Nanobody edits against the twitching motility protein PilT

Target, bacterial PilT (possibly a single domain): MNRVLVDAGPLVAILSERDVCHRLCLRTLESLSGSPFSCWPVITEAAWLLRAYPGVVSLLLRRVSEGIPAMFPLSSLEARPIADLLKKYESMRPQLADASLVHLADRESIDTIFTLDRRDFSVYRSARNRRFRLIPDLP

Starting nanobody, numbered sequentially along the chain: QVQLQESGGGLVQPGGSLRLSCAASGSDISKYRLGWYRQPPGKQREWVATINFKGETAYADSVKGRFAISRDNAKNTVYLQMNDLKPEDTAVYYCNAMKLFKISWGQGTQVTVSS

Predicted starting complex, target first:
């Protein structure tokens, strides 16, 4: 598997030594054979979650500038497909970041999501109605 | 703490080959995730290839089948063999080494593919 999409949870865990999933997510990232990719809705969510820790958001942004994760762009033309996903899954009250990742997975033909939110991501489906592969396997 | 220096870049005609080297010093790279990235003119740095500490490799779709990453832990060096080069491969190529989310970058080597 060459490319994976990274959710906010793993980024927060990697950047916080006290997070219970810190070491799990570091090992997962280090063992990737493929490249981690993300998008600005996810980065914004991670930055919000990390806002109380001095310097951590700056470190996150430095890693983004270094391409780890690499960033997929989202244009205004993609607002409608993402809104459709929010409507499709509205009973789960999905966050914009979740819908953005599902959309990007379809657009980029990526089937693997690096997330700690296995409950929600086990419900989401690709446009071809396939399950996503979720890493790490053992939350 | 690990320091990286790329070499082997240059001017090459379309269809040609180059082998990039990235020599590491300051730490043993055997436990590092190693990679090659490139920055085309006017574009952001993009992933090219990765080799993890187990020797498993992955490639961007644009280079798969043409490029090969390898590591020689005894020489503390990572390589990128680039075959069937295209003008789109023109970029500054950077190697990196990552351990515990700490990333070291080389200074880069220019590859230019032009007739």
């Amino acid at each position: 598997m060459n490319r994976v999409l990274v959710d906010a949870g793993p980024l927060v865990a990697i950047l916080s030594e006290r997070d219970v999933c810190h070491r799990l997510c570091l090992r997962t990232l280090e063992s990737l054979s493929g490249s981690p990719f993300s998008c600005w809705p996810v980065i914004t969510e991670a930055a919000w979650l990390l806002r109380a820790y001095p310097g951590v958001v700056s470190l996150l942004l430095r890693r983004v500038s270094e391409g780890i994760p690499a960033m997929f762009p989202l244009s205004s033309l993609e607002a409608r497909p993402i809104a459709d996903l929010l409507k499709k899954y509205e009973s789960m009250r999905p966050q914009l970041a979740d819908a953005s990742l599902v959309h990007l997975a379809d657009r980029e033909s990526i089937d693997t999501i690096f997330t700690l939110d296995r409950r929600d991501f086990s419900v989401y489906r690709s446009a071809r109605n396939r399950r996503f592969r979720l890493i790490p396997d053992l939350p | 703490q690990v320091q990286l220096q790329e070499s082997g870049g240059g001017l090459v005609q379309p269809g040609g080959s180059l082998r990039l080297s990235c020599a590491a010093s300051g730490s043993d790279i055997s436990k590092y995730r190693l990679g090659w990235y490139r920055q085309p003119p006017g574009k952001q740095r993009e992933w090219v290839a990765t080799i993890n500490f187990k020797g498993e490799t992955a490639y961007a779709d644009s280079v798969k089948g043409r490029f090969a990453i390898s590591r020689d832990n005894a020489k503390n060096t990572v390589y990128l063999q680039m075959n069937d080069l295209k003008p789109e491969d023109t970029a500054v190529y950077y190697c990196n080494a990552m351990k515990l989310f700490k990333i070291s970058w080389g200074q880069g080597t220019q590859v230019t593919v032009s007739s």

The site centred on the end of a target helix (L29 to S31) and the loop after it (L32 to G34). From the binder's CDR1, R33 packed on target E30 and hydrogen-bonded to the backbone of L32 and G34, while N52 of CDR2 bonded to the backbone of S31. In CDR3, M98, F101 and I103 covered a largely hydrophobic patch formed by target I14, L15, L29, R63 and I68. The framework residues Y37, W47 and W105 added packing.

All structures and changes in binding were predicted by computation, and none was checked by measurement. Each trial edited the incumbent, the best design up to that point.

Trial 1. According to the model, A58G greatly increased binding. In CDR2, A58 had only grazed target N2, S33 and G34, whereas G58 formed a backbone-to-backbone hydrogen bond with S33. Binder T50 also gained packing on S33, and binder M98 on E30. Removing the methyl group probably let CDR2 settle closer to the target loop. The edit was carried forward.

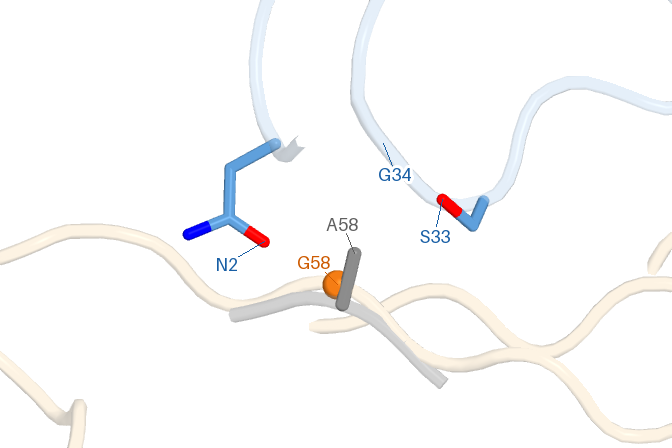
A58G beside target N2, S33 and G34, with the old side chain in gray, the new one in orange and the target's residues in blue. These views use one predicted model apiece and draw its polar contacts as dashes; the description keeps to bonds found in a majority of the models.

Trial 2. The CDR2 edits T50K and T57S together were predicted to leave the binder much looser than the incumbent. T50 had packed on target S33, and T57 had only brushed N2 and S33. The variant could not be placed reliably on the target. A long, charged lysine may not have fitted against the loop, but the two edits were not separated. Both were dropped.

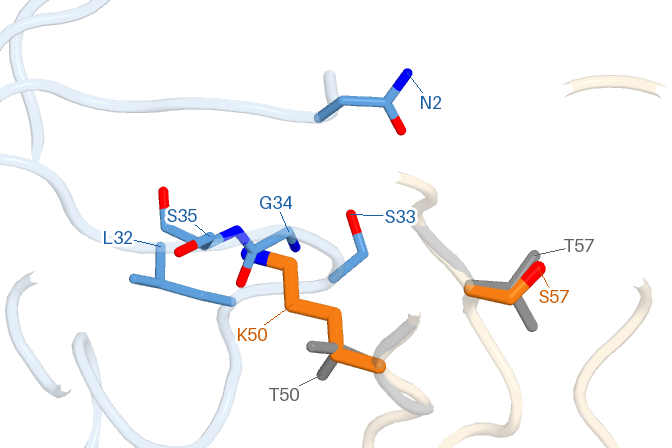
T50K and T57S laid onto the earlier design's pose, near target N2 and L32 to S35.

Trial 3. With G58K, predicted affinity fell sharply. G58 had bonded to the backbone of target S33, and the lysine variant had no dependable binding geometry. So close an approach between backbones probably left no room for a long side chain. G58 stayed.

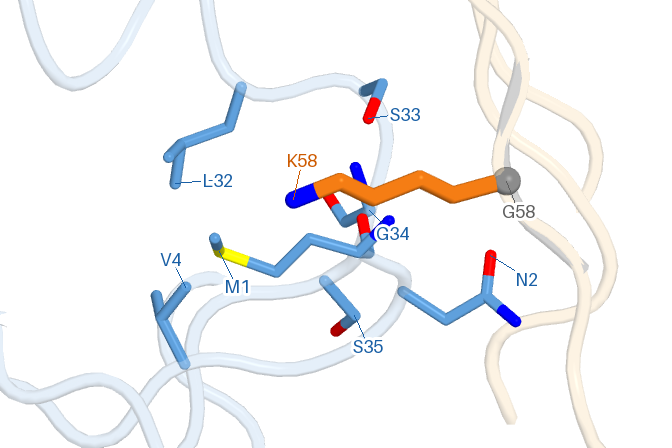
G58K laid onto the earlier design's pose, near target M1, N2, V4 and L32 to S35.

Trial 4. Against the incumbent, T57Q with L100K likely tied on binding. Q57 touched target N2 and S33 as lightly as threonine had. In CDR3, K100 kept the hydrogen bond that L100 had made to target E30 through its own backbone, which needs no particular side chain. The new positive charge formed no salt bridge with E30. Neither edit was kept.

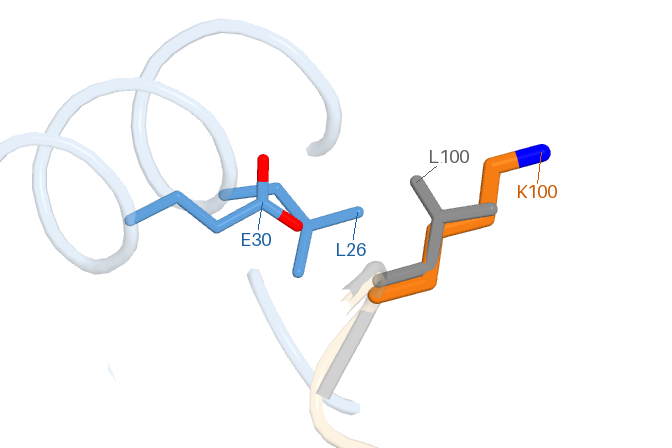
L100K beside target L26 and E30.

Trial 5. The CDR3 pair K99R and L100R was predicted to benefit binding. Position 99 still barely reached target E30, and position 100 kept its backbone hydrogen bond to it, so the contacts did not explain the gain. Arginines might suit the surroundings of an acidic residue, although the same added charge had brought no gain in trial 4. Neither edit could be credited alone, and both joined G58 in the incumbent.

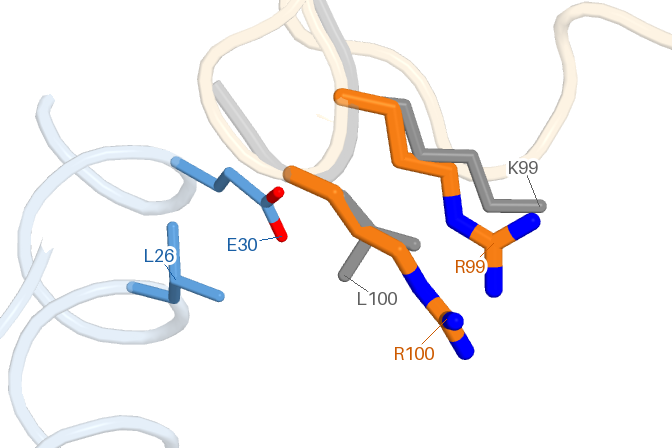
K99R and L100R beside target L26 and E30.

Trial 6. G58A, a return to the starting residue, made the computed hold on the target much looser. A58 kept the backbone bond to target S33 and packed on N2, and binder F53 gained packing on E30, but binder T50 lost its packing on S33. The backbone bond alone therefore did not account for glycine's advantage. Read with trials 1 and 3, this suggested that even a methyl group disturbed the seating of CDR2. G58 was retained.

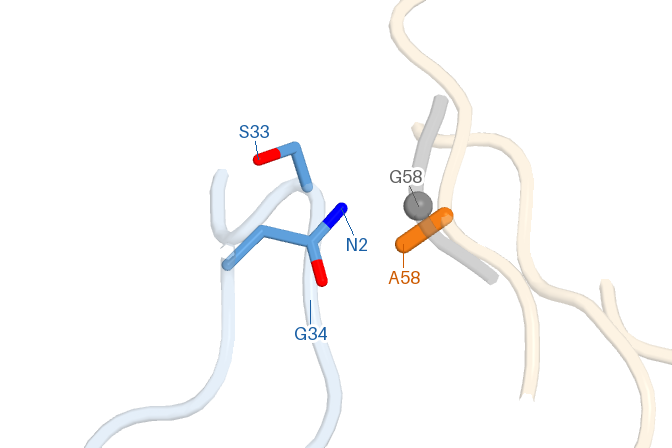
G58A beside target N2, S33 and G34.

Trial 7. According to the model, M98W greatly decreased binding. In CDR3, M98 had packed on target L29, E30 and I68. Tryptophan kept L29 and I68 but lost E30, while binder Y37 gained packing on I68. A flexible methionine could probably follow this surface better than a broad, rigid ring. The edit was discarded.

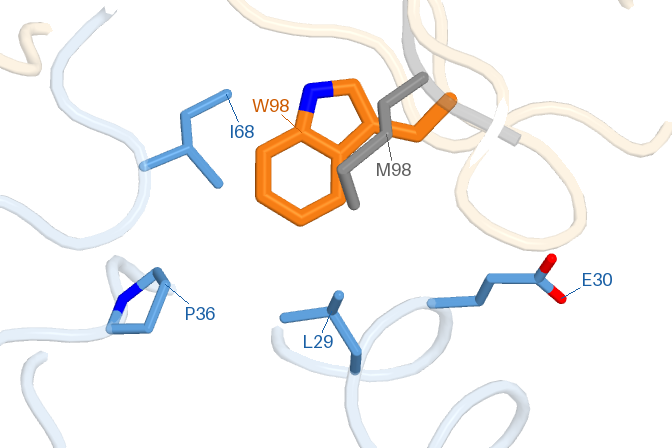
M98W among target L29, E30, P36 and I68.

Trial 8. Combining R33Q and M98H likely left the binder far looser than the incumbent. Binder R33 had packed on target E30 and bonded to the backbone of L32 and G34, and M98 had packed on L29, E30 and I68. The variant yielded no trustworthy pose. Glutamine is shorter than arginine and histidine more polar than methionine, so either edit could have been responsible. Neither was kept.

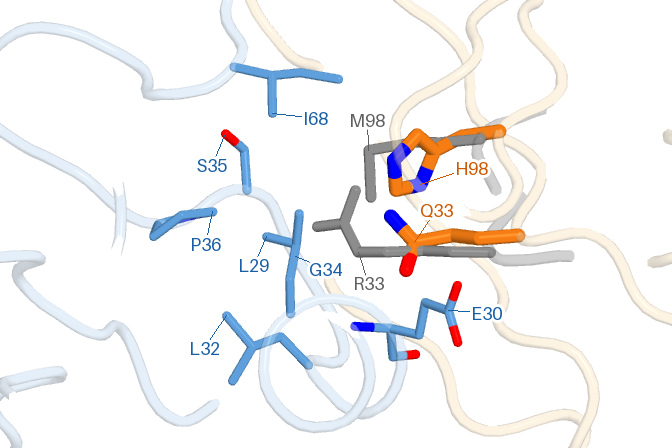
R33Q and M98H near target L29, E30, L32, G34 and I68.

Trial 9. With R33V and T57L, predicted affinity fell steeply. V33 still packed on target E30, but its hydrocarbon side chain could not replace arginine's bonds to L32 and G34. L57 only skimmed S33 and lacked the bond that T57 made to the backbone of target N2 in this incumbent. Binder M98 also lost packing on E30 and I68, although Y37 gained it on I68. Both edits removed hydrogen bonds, so their shares of the loss were unclear. Both were dropped.

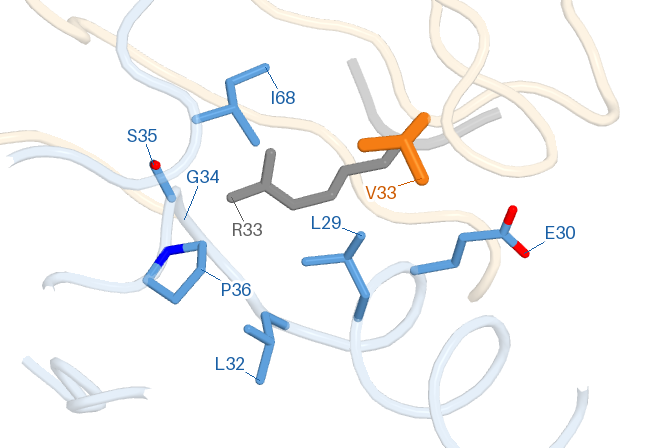
R33V near target L29, E30, L32, G34 and I68.

Trial 10. Against the incumbent, R99P likely lost on binding. Proline, like arginine, made only marginal contact with target E30, and the changes appeared elsewhere. Binder N52 lost packing on S31 and M98 on E30, while R33 gained it on L32 and Y37 on I68. Proline's constrained backbone may have shifted CDR3, and the lost charge may also have mattered. R99 stayed.

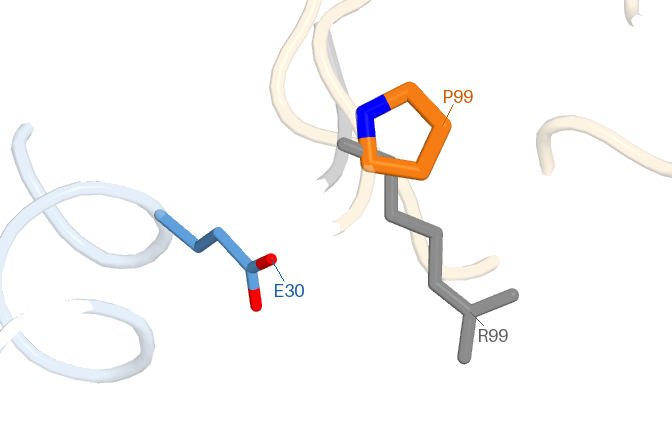
R99P beside target E30.

Trial 11. R33N was predicted to be strongly detrimental to binding. Asparagine packed on target E30 and bonded to its backbone, but arginine's bonds to L32 and G34 were gone. Binder N52 and F53 lost packing on S31, and M98 on E30. New packing by Y37 on I68 and F53 on E30 evidently did not compensate. This single edit suggested that position 33 needed arginine's reach and multiple hydrogen-bond donors to engage the loop. R33 was retained.

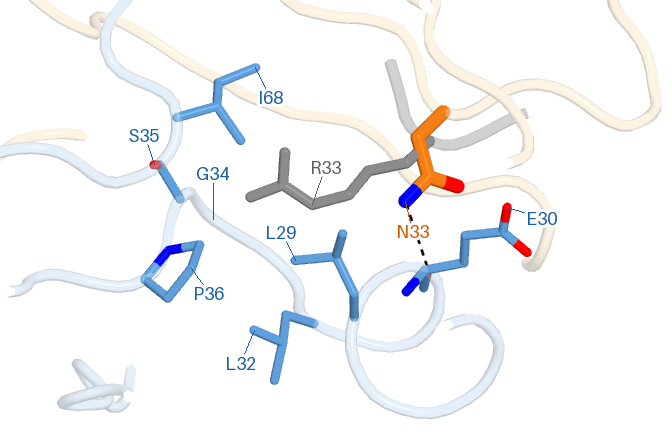
R33N near target L29, E30, L32, G34 and I68.

Trial 12. R33N together with F101A made the computed hold much looser. Binder R33 had bonded to the target loop, and F101 had packed on target I14, L15, L29 and R63 while bonding to R63 through its own backbone. No reliable pose remained. R33N alone had bound far worse in the model but still held a pose, which suggested that the phenylalanine ring helped anchor the binder. Neither edit was kept.

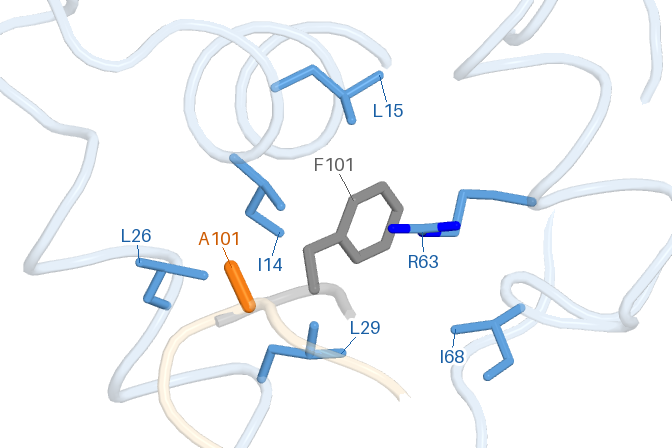
F101A among target I14, L15, L26, L29, R63 and I68.

Trial 13. According to the model, N52Y greatly decreased binding. N52 had packed on target S31 and bonded to its backbone. Tyrosine bonded to the backbone of both S31 and L32 but lost the packing. Binder R33 lost its bond to G34, W47 its packing on S35, and F53 its packing on S31. Meanwhile, binder Y37 gained contacts with S35 and I68, and Q44 bonded to the backbone of target M71. The larger ring probably shifted the whole binder, at a cost the new bonds did not repay. N52 stayed.

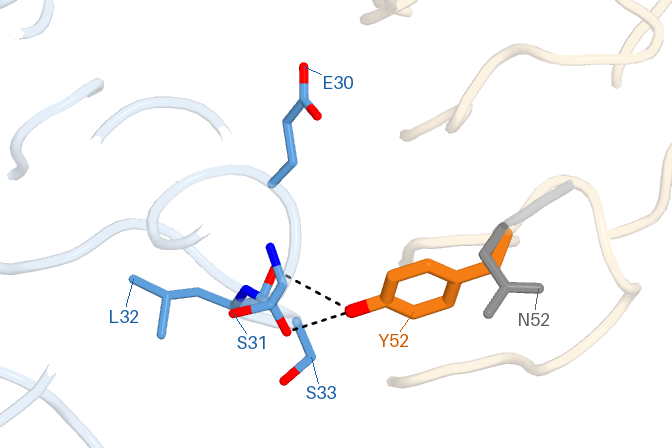
N52Y near target E30 to S33, with the old binder laid onto the new pose.

Trial 14. N96P likely left the binder looser than the incumbent. At the base of CDR3, N96 had only grazed target I68, and proline made no consistent contact. So small a change in contacts hardly explained the result. Proline lacks a backbone NH and may have disturbed the strand leading into the loop. The edit was discarded.

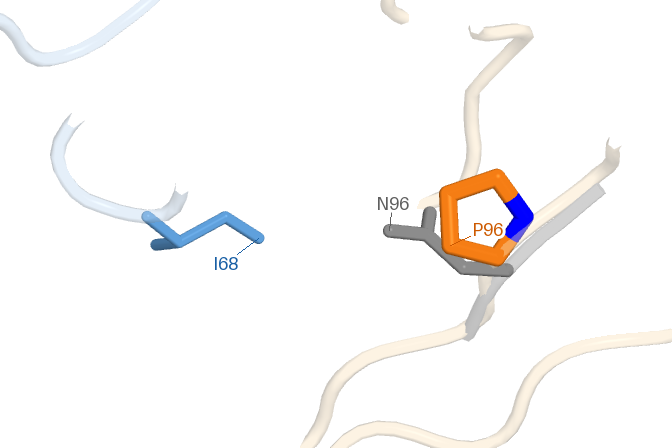
N96P beside target I68.

Trial 15. With T50S, predicted affinity rose. T50 had packed on target S33 and G34, whereas serine hydrogen-bonded to the backbone of S33. Binder F53 lost its packing on S31. Shedding the methyl group probably let the hydroxyl reach the target's backbone. The edit was carried forward.

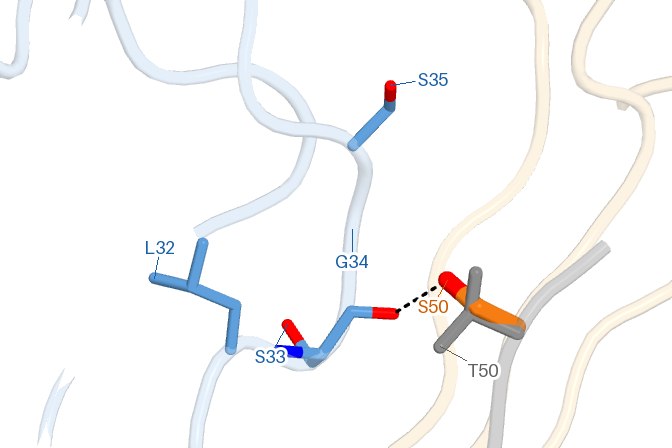
T50S beside target L32 to S35.

The best design carried T50S, A58G, K99R and L100R. It had a confidently modelled interface and was predicted to bind far better than the starting nanobody.

Final sequence: QVQLQESGGGLVQPGGSLRLSCAASGSDISKYRLGWYRQPPGKQREWVASINFKGETGYADSVKGRFAISRDNAKNTVYLQMNDLKPEDTAVYYCNAMRRFKISWGQGTQVTVSS

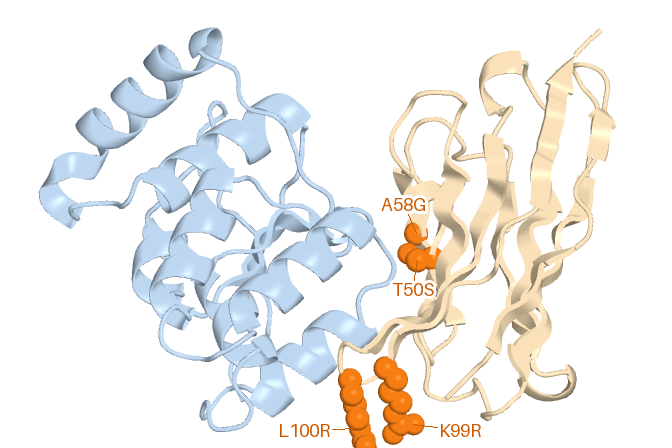
The final complex, with the target in pale blue, the binder in pale orange and the side chains that differ from the start as orange spheres.

The predictions favored a binder that lay close against the backbone of target S31 to G34. That meant glycine at binder position 58, a small hydroxyl side chain at 50, a compact asparagine at 52 and arginine at 33. On the hydrophobic patch, they favored flexible M98 and, less directly, aromatic F101. Arginines at 99 and 100 were favored as a pair, for reasons that remained unclear.

Other binder contacts in the final model were never tested by edits. W47 packed on target R3, G34, S35 and F37, I103 on R63 and I68, and W105 on E66. The backbone of Y59 bonded to N2, and D61 formed a salt bridge with R3. The predictions argued against adding a side chain at 58, placing bulky rings at 52 or 98, shortening R33, or introducing proline at 96 or 99.